A histidine sat in the middle of the site we are going to look at, with a glutamate just before it in the chain and a proline and an arginine just after. It belonged to our target, an OB domain-containing protein from Bowdeniella, and the binder was an antibody Fv. Every structure and binding outcome here came from a prediction model, and none was measured in an assay.

The target: MATSTQHGLPIAEVHPRMRARVAGRVSAVTYRPESRNPQLRARLTDSSGSLDLVFHGRREIAGITPGRHLIATGTVYEENGDIVIFDPEYRLLPSGSLDL

The starting antibody: VH: DVQLQESGPSLVKPSQTLSLTCSVTGDLGTSKILSWIRKFPGNRLEYMGYVTDSGYTYYNPSLKSRISITRDTSKNQYYLDLNSVTTEDTATYYCANRTLDYWGQGTLVTVSA VL: DIVLTQSPATLSVTPGNSVSLSCRASQSVDEFLHWYQQKSHESPRLLIKFASELESGIPSRFSGSGSGTDFTLSINSVETEDFGMYFCQQHRKVLRTFGGGTKLEIK

Computed backbone of the complex, before any changes:
């Protein structure tokens, strides 16, 4: 997993209201087709923990699939006891780095 | 929705290891972090460190050589070990969640010969 | 470490009067400053988060202000249940630190 601090903070060090850059591996992707505003949720995991990246208005995002490494940046929120980043800026890490 | 409860011995002799358990009822959320904090006589509070459910830890540098925070996710229990204690480790010990808005009731540990 | 200095150490007040408690940080903590109340034999109770946001269930006579290094907790019309210790706490850095506390007592 690409969880280096060169790419951002450990997920365990993130707290609500901060703007944070985190990096990790997508460990799960779920789609919530609620009403007119569907959510795509990608759980980003590093060695310290997990948070959810929540994308509104999308059913899928190319490259955001389980196993993908990425960097995400955005403002952190708390949702029902969970740490989330809504509609983050993100960058997929090169696929060559994922040939482990 | 989260309840935290500290348990362990109330008296420890100098040079021994202080060992406490935090039992959690309910869900700490997806960023499952359990913190330990202590309050000394005279009302000084000190953040000791945390452990995540993945086993990642952070320790206050002032304690780093003596502290270990661990967990058993199957029991929803978290543990504090503090080695080589002295009378200056006498304090009320608390566990708390990531944002320190849920705290246990606290347990007084006296270090005395 | 970020040192939080609370003043005064003790504040004596007649119920019904208003008070302000000070917390000063040794370096900027932005808005990541929280206030707790602790009564005898109880756990700390979160009052104010992020300098100025009132925690759910806390009476509106409590308010917080400030950012950066200088923070104030205000209690408008102190009630008898408000007596106890008050702590500020910062989470700008991973090592959370607490102020030394202000004891609010009946005059």
């Amino acid at each position: 997993m690409a969880t280096s601090t060169q790419h951002g903070l450990p997920i365990a060090e993130v707290h609500p209201r901060m703007r944070a850059r985190v990096a990790g591996r997508v460990s799960a992707v779920t789609y919530r087709p609620e009403s007119r505003n569907p959510q795509l949720r990608a759980r980003l995991t590093d060695s310290s923990g997990s948070l959810d990246l929540v994308f509104h208005g999308r059913r899928e995002i190319a490259g955001i699939t389980p196993g993908r490494h990425l960097i995400a940046t955005g403002t952190v929120y708390e949702e029902n006891g969970d740490i989330v980043i809504f509609d983050p800026e993100y960058r997929l890490l090169p696929s060559g780095s994922l040939d482990l | 929705d989260v309840q935290l409860q500290e348990s362990g011995p109330s008296l420890v002799k100098p040079s021994q290891t202080l060992s406490l358990t935090c039992s959690v009822t309910g869900d700490l959320g997806t960023s499952k972090i359990l913190s330990w904090i202590r309050k000394f006589p005279g009302n000084r509070l000190e953040y000791m460190g945390y452990v995540t459910d993945s086993g990642y830890t952070y320790y206050n540098p002032s304690l780093k050589s003596r502290i270990s925070i661990t967990r058993d996710t199957s029991k929803n229990q978290y543990y504090l070990d503090l080695n080589s204690v002295t009378t200056e480790d006498t304090a009320t010990y608390y566990c708390a969640n990531r944002t320190l808005d849920y705290w246990g009731q606290g347990t007084l540990v006296t270090v005395s010969a | 470490d970020i040192v939080l200095t609370q003043s005064p150490a003790t504040l004596s007040v007649t119920p019904g009067n208003s008070v302000s408690l000070s917390c000063r940080a040794s370096q900027s903590v932005d808005e990541f400053l929280h206030w707790y109340q602790q009564k005898s034999h109880e756990s700390p109770r979160l009052l104010i988060k992020f300098a100025s946001e009132l925690e759910s269930g806390i009476p509106s006579r409590f308010s917080g202000s400030g950012s950066g290094t200088d923070f104030t907790l205000s209690i408008n019309s102190v009630e008898t249940e408000d007596f106890g210790m008050y702590f500020c706490q910062q989470h700008r850095k991973v090592l959370r630190t607490f102020g030394g506390g202000t004891k609010l007592e009946i005059k």

I will mark heavy-chain residues H: and light-chain residues L:, and leave target residues without a prefix. Numbering runs sequentially along each chain, without an antibody numbering scheme.

At the start, the light chain lay over that histidine, His15, and its neighbours. L:His91 and L:Phe32 touched His15, L:Phe50 covered Pro16 and Arg17, and L:Glu53 formed a salt bridge with Arg17. From the heavy chain, H:Arg98 hydrogen-bonded to the backbone of Ala12 and Val14, while CDR-H2 met Pro10, Ala12, Ser47 and Ser48. A script chose the mutations, always making them on the best design so far, which I will call the parent sequence.

Given H:T52S in CDR-H2, the model expected improved binding. Serine kept threonine's hydrogen bond to the Ser48 backbone, so the methyl group was apparently dispensable. Nearby, H:Tyr50 gained packing and a hydrogen bond with Glu13, while H:Tyr56 came off Ala12. Perhaps the smaller side chain let the loop settle differently. This mutant became the parent sequence.

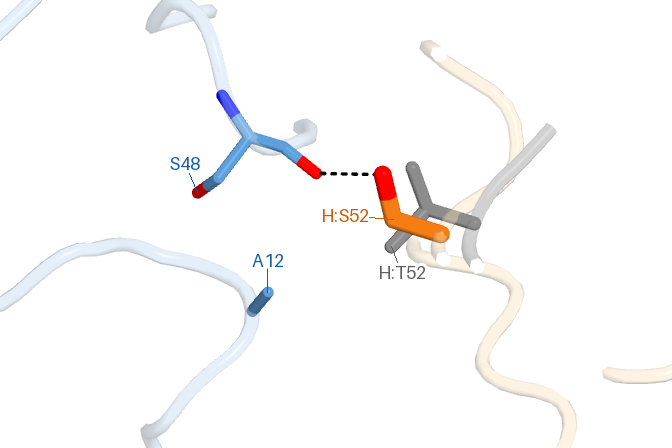
H:T52S beside Ala12 and Ser48, with the old side chain in gray, the new one in orange and target residues in blue. Dashes in these pictures mark polar contacts in a single prediction; the text follows the consensus of the predictions, so the two can differ.

Our model estimated that H:Y56W with L:V94F greatly diminished binding. The tryptophan in CDR-H2 lay against Pro10 and Ser48, as tyrosine had, and the phenylalanine in CDR-L3 kept valine's contact with Glu13 and added Leu9. Those contacts did not explain the drop, although the extra bulk may have fitted poorly. We kept the parent sequence.

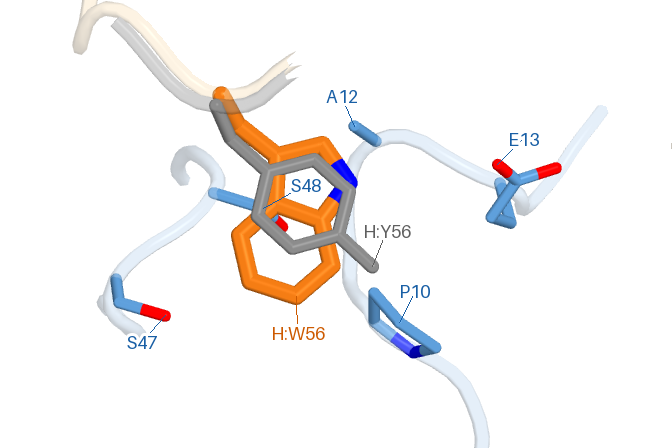
H:Y56W among Pro10, Ala12, Glu13, Ser47 and Ser48.

Against the target, the form with H:T30I and H:S31R in CDR-H1 was predicted to perform far worse than the parent sequence. Isoleucine gave up threonine's packing and backbone hydrogen bond with Asp82, resting instead on Glu78, Gly81 and Ile83. Where serine had only brushed the surface, arginine lay on Ile11 and Ala12 and bonded to the Val14 backbone. H:Arg98 lost its own bond to Val14, suggesting that the arginines competed, and L:Phe50 left Pro16. Neither mutation was kept.

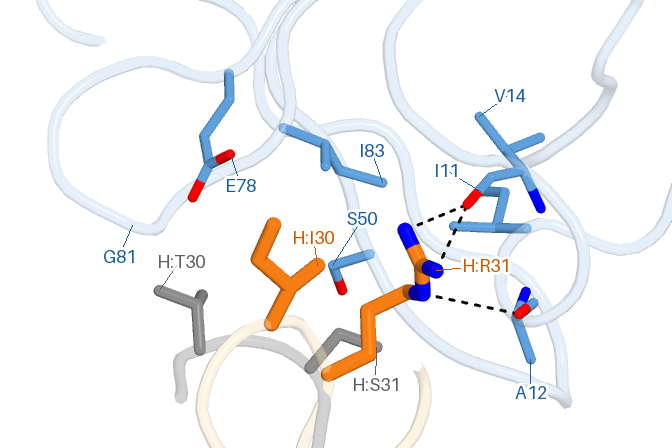
H:T30I and H:S31R near Ile11, Ala12, Val14, Glu78, Gly81 and Ile83, with the old binder laid onto the new pose.

In the modelled complex, the mutant with H:Y50S and L:F50G bound less favorably than the parent sequence. Each mutation removed an aromatic ring, one from Ala12 and Glu13, the other from Pro16 and Arg17. Neither replacement held a steady contact, and the antibody took a different pose. The rings may have helped fix its orientation, and both were retained.

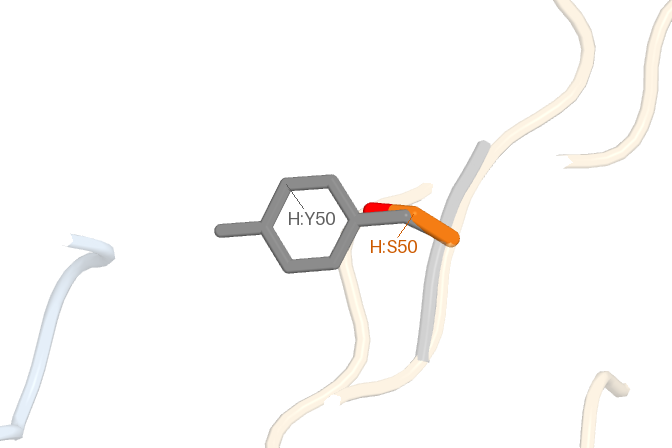
H:Y50S, with the old binder laid onto the new pose and no target residue close enough to draw.

H:Y50L, L:F32H and L:F50L together: a worse binder, by prediction. Neither leucine made lasting contact with the target. In CDR-L1, L:Phe32 had spanned His15, Arg17 and Met18, whereas histidine merely grazed the target's Ser50 in an altered pose. Hydrophobic character alone seemed unable to stand in for the flat rings, though three simultaneous changes left the cause uncertain. The parent sequence stood.

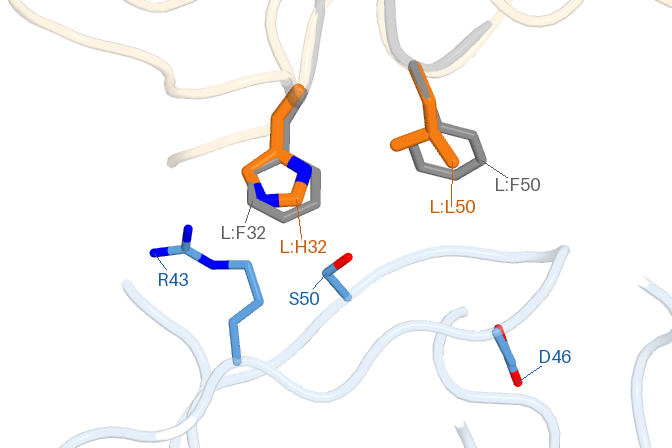
L:F32H and L:F50L near the target's Arg43, Asp46 and Ser50, with the old binder laid onto the new pose.

Given H:Y56V, H:T99S and L:E31D, the model expected sharply diminished binding. It could not place the antibody with confidence, so I can only tell you what was put at risk: H:Tyr56 on Pro10 and Ser48, H:Thr99 on Pro16, and a salt bridge from L:Glu31 to Arg17. All three replacements were smaller and may have fallen short of their partners. None was carried forward.

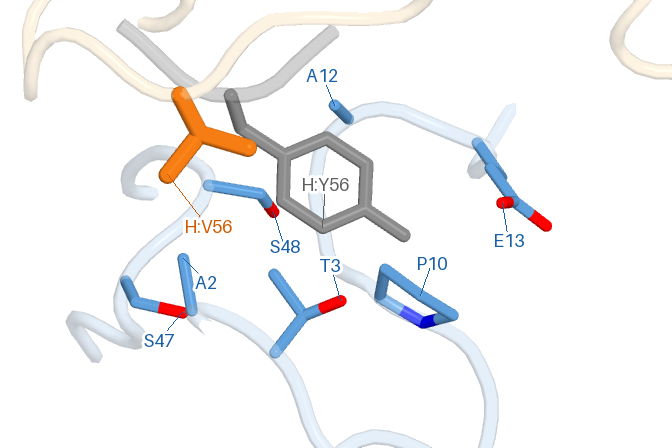
H:Y56V with Pro10, Ala12, Glu13, Ser47 and Ser48.

Our model estimated that H:Y50K, H:Y56A and H:R98K together weakened binding severely. Again there was no reliable pose. Both tyrosine contacts in CDR-H2 were sacrificed, along with the CDR-H3 arginine that in the parent sequence bonded to the backbone of Ile11, Ala12 and Val14. Lysine keeps the charge but lacks the broad guanidinium group that can bridge several carbonyls. That plausibly contributed, and this mutant was set aside.

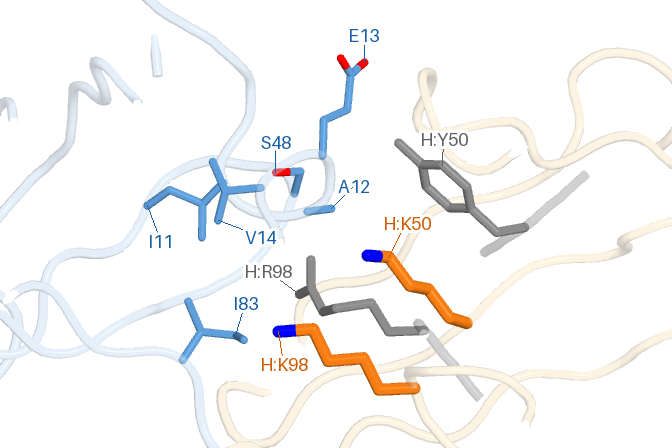
H:R98K and H:Y50K with Ile11, Ala12, Glu13, Val14, Ser48 and Ile83.

Against the target, the H:Y58R form was predicted to perform about on a par with the parent sequence. This CDR-H2 tyrosine had made no steady contact, and arginine reached out to form a salt bridge with Glu13. Meanwhile, the bridge between L:Glu31 and Arg17 disappeared, so gain and loss may have cancelled. The parent sequence stayed as it was.

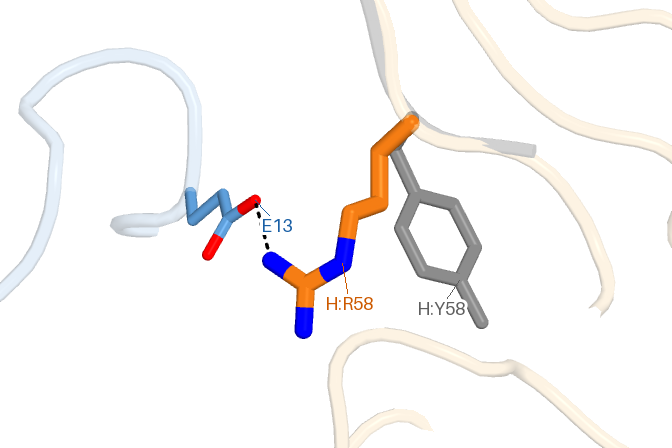
H:Y58R beside Glu13.

In the modelled complex, the mutant with H:S31F and H:Y56H bound less favorably than the parent sequence. Phenylalanine turned serine's glancing contact into packing on Ile11, Gly49, Ser50, Leu51 and Ile83. Histidine kept Ser48 but lost the tyrosine's contact with Pro10. Either that loss outweighed the new packing or the phenylalanine was itself a poor fit, and we kept neither.

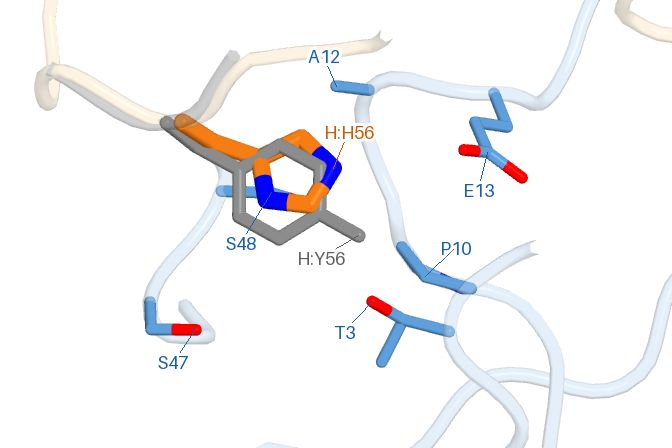
H:Y56H near Pro10, Ala12, Glu13, Ser47 and Ser48.

H:I33F, H:Y50N and L:V94K together: weaker predicted binding. In CDR-H1, phenylalanine only skimmed Ala12, where isoleucine had packed, and asparagine lost the hold of H:Tyr50 on Ala12 and Glu13. There were gains too: lysine formed a salt bridge with Glu13, H:Tyr56 reached Ala12 and Glu13, and H:Ser54 touched Ser48. These apparently could not make up for the losses, and the mutant was dropped.

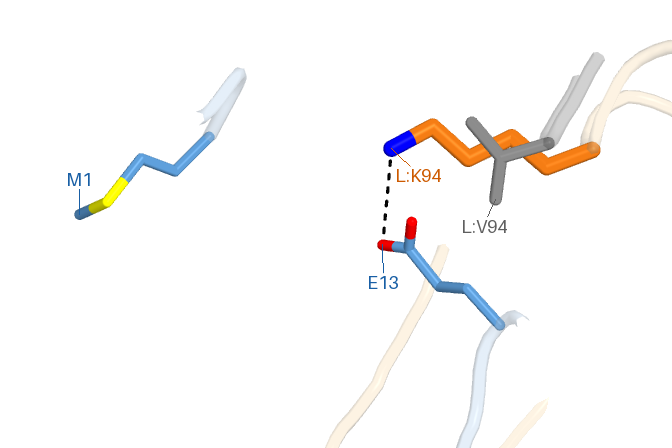
L:V94K with Met1 and Glu13.

Given H:S31E alone, the model expected greatly diminished binding. Serine had lain lightly against Ile11, Ala12, Gly49 and Ser50, and glutamate found no steady partner. So little lost contact hardly explained so large an effect. My inference is that a longer, negatively charged side chain was unwelcome beside this uncharged patch. Serine stayed in the parent sequence.

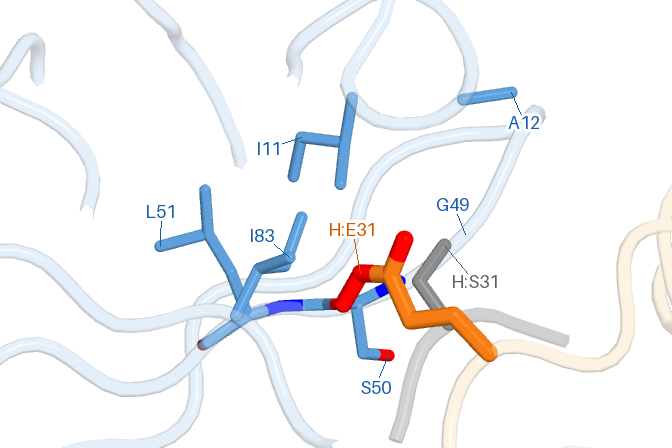
H:S31E near Ile11, Ala12, Gly49, Ser50, Leu51 and Ile83.

Our model estimated that H:Y58R, H:T99Y and L:H91F together boosted binding. Arginine again paired with Glu13. In CDR-H3, tyrosine extended threonine's contact with Pro16 to include His15, and in CDR-L3, phenylalanine preserved the packing and backbone hydrogen bond with His15. Elsewhere, H:Thr30 bonded to the Gly81 backbone and H:Tyr56 reached Ser47, while L:Glu31 lost its salt bridge and L:Phe50 left Pro16. Since H:Y58R alone had been neutral, the rings around His15 probably mattered, perhaps in concert with it. All three entered the parent sequence.

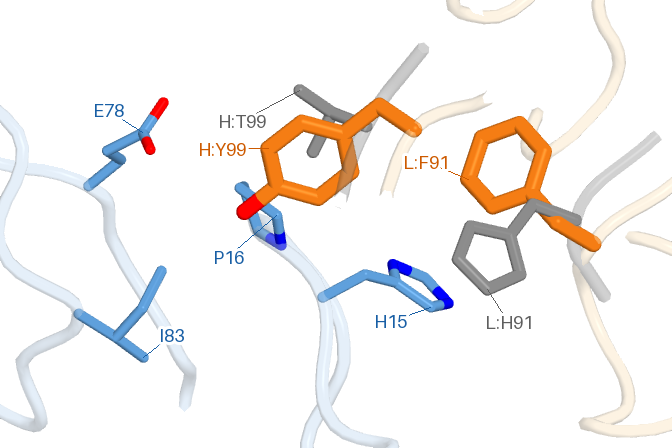
H:T99Y and L:H91F around His15 and Pro16, with Glu78 and Ile83.

Against the target, the H:D101S form was predicted to perform much like the parent sequence. Neither aspartate nor serine at this CDR-H3 position made steady contact, which fits a charge that mattered little to the interface. L:Phe50 regained Pro16 without evident benefit, and the mutation was not retained.

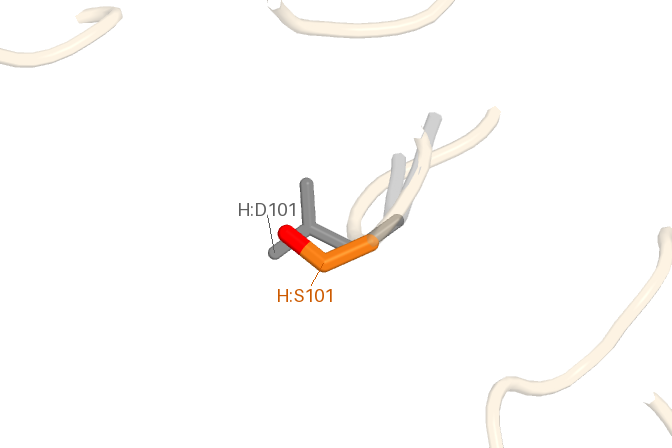
H:D101S, with no target residue close enough to draw.

In the modelled complex, the mutant with H:T30S and H:S31G bound more favorably than the parent sequence. H:Ser30 rested on Ile83 in place of threonine's packing and hydrogen bond at Gly81, and glycine gave up serine's faint contact with Ile83. The contacts offered no clear reason for the gain. Possibly a trimmer, more flexible CDR-H1 sat more comfortably. The pair was carried into the new parent sequence.

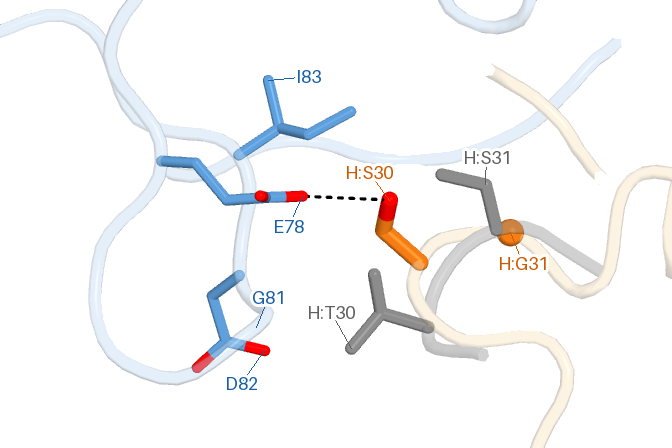
H:T30S and H:S31G near Glu78, Gly81, Asp82 and Ile83.

H:S52L with H:R98W: a far worse binder, as computed. No trustworthy pose emerged. Leucine had no hydroxyl to offer the Ser48 backbone, and tryptophan was ill equipped to reproduce arginine's bonds to the backbone of Ile11, Ala12 and Val14. Either change could have been responsible, and both were discarded.

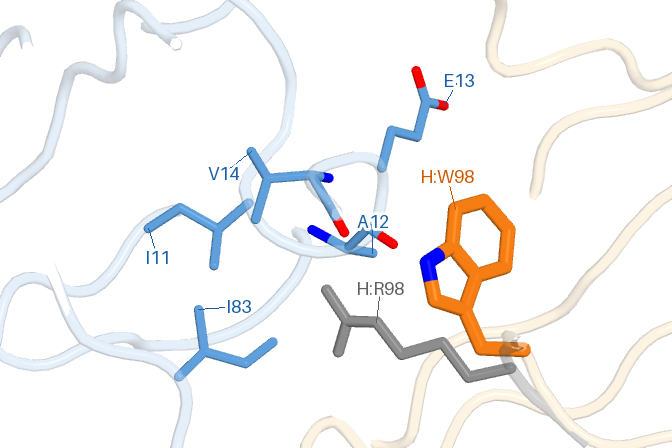
H:R98W near Ile11, Ala12, Glu13, Val14 and Ile83, with the mutant laid onto the earlier design's pose.

Given H:Y99N, the model expected diminished binding. In the parent sequence, this tyrosine lay on His15 and Pro16 and hydrogen-bonded to Glu78, whereas asparagine scarcely reached Pro16 or Glu78. Next door, H:Arg98 lost its bond to Ile11 and its packing on Ala12. New backbone bonds at Gly81 and Ser48, from H:Ser30 and H:Ser54, evidently did not compensate. This single mutation pointed to the value of tyrosine's ring and reach, and tyrosine stayed.

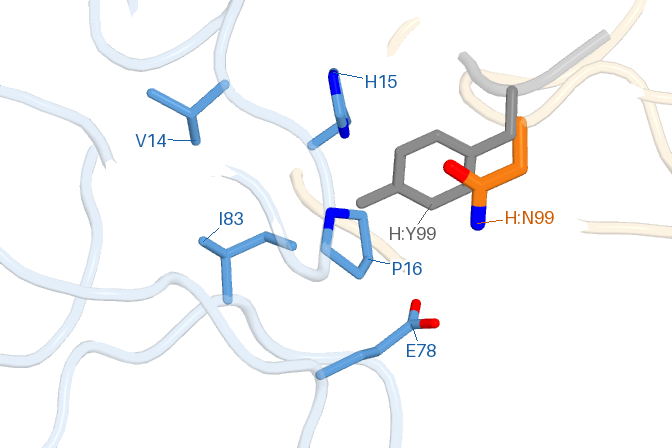
H:Y99N with Val14, His15, Pro16, Glu78 and Ile83.

Our model estimated that L:F32L, L:F50W and L:F91H together diminished binding substantially. Leucine kept His15 and Arg17 but lost Met18, and histidine still touched His15 but lacked the backbone hydrogen bond. Tryptophan spread from Arg17 onto His15 and Pro16, and L:Glu31 recovered its salt bridge. Wider coverage at one position seemed a poor trade for the phenylalanines around His15, so the parent sequence was unchanged.

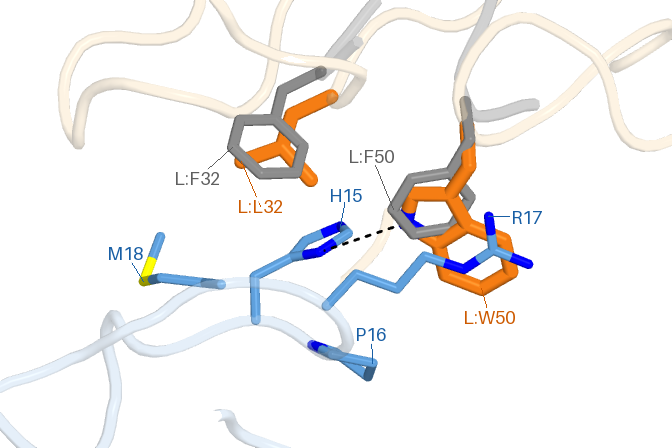
L:F32L and L:F50W against His15, Pro16, Arg17 and Met18.

Against the target, the form with H:S30T, H:R58Y and L:F91H was predicted to perform far worse than the parent sequence. All three restored starting residues. Threonine kept Ile83 and added hydrogen bonds to Glu78 and the Gly81 backbone, H:Ser54 bonded to the Ser48 backbone, and histidine matched phenylalanine's contacts with His15. The clear loss was the Glu13 salt bridge, as tyrosine hardly reached that residue. Yet adding that bridge had earlier been neutral, so it need not have been the whole story. The reversions were not kept.

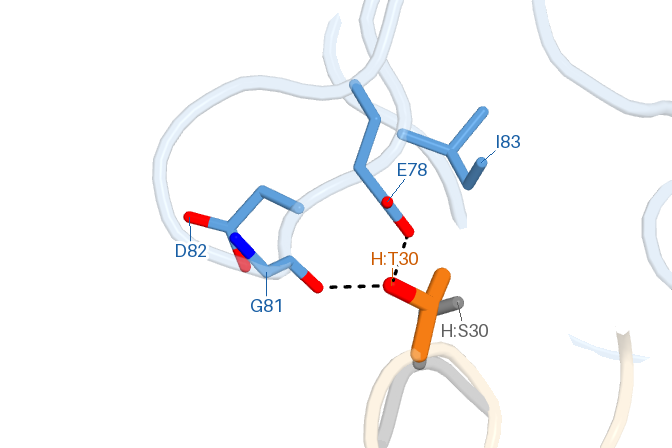
H:S30T near Glu78, Gly81, Asp82 and Ile83.

That left the best design as the one carrying H:T30S, H:S31G, H:T52S, H:Y58R, H:T99Y and L:H91F. It was predicted to bind far better than the starting antibody, with a confidently modelled interface.

Its sequence: VH: DVQLQESGPSLVKPSQTLSLTCSVTGDLGSGKILSWIRKFPGNRLEYMGYVSDSGYTRYNPSLKSRISITRDTSKNQYYLDLNSVTTEDTATYYCANRYLDYWGQGTLVTVSA VL: DIVLTQSPATLSVTPGNSVSLSCRASQSVDEFLHWYQQKSHESPRLLIKFASELESGIPSRFSGSGSGTDFTLSINSVETEDFGMYFCQQFRKVLRTFGGGTKLEIK

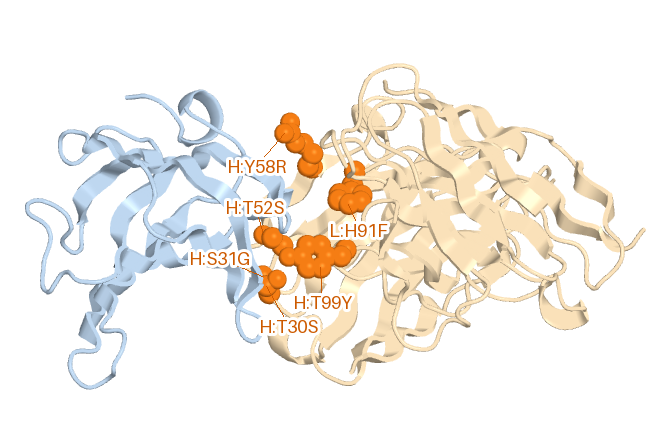
The whole final complex, with the target in pale blue, the binder in pale orange and side chains that differ from the start as orange spheres.

So what did this target want? The predictions favored aromatic rings around the stretch from His15 to Met18: H:Tyr99 on His15 and Pro16, its hydroxyl reaching Glu78, with L:Phe91 and L:Phe32 on His15 and L:Phe50 on Arg17, which also paired with L:Glu53. They favored H:Arg98 against the backbone of Ile11, Ala12 and Val14, H:Ile33 and H:Tyr50 over Ala12, and H:Tyr56 on Pro10. Glu13 took a hydrogen bond from H:Tyr50, packing from L:Val94 and a salt bridge from H:Arg58, although that bridge brought no gain by itself. Small residues suited the remaining spots, with H:Ser52 and H:Ser54 bonding to the backbone of Ser48 and Ser47, and H:Ser30 and H:Gly31 keeping CDR-H1 compact near Ile83.

The predictions argued against glutamate in place of H:Ser31 and against shortening H:Tyr99 to asparagine. With less certainty, because those mutations came in groups, they also disfavored bulk in CDR-H1 and replacing H:Arg98, H:Tyr50, H:Tyr56 or the light-chain phenylalanines. Extra contacts alone were a poor guide, and the favored designs kept the arginine and those rings in place while staying small where CDR-H1 met the target.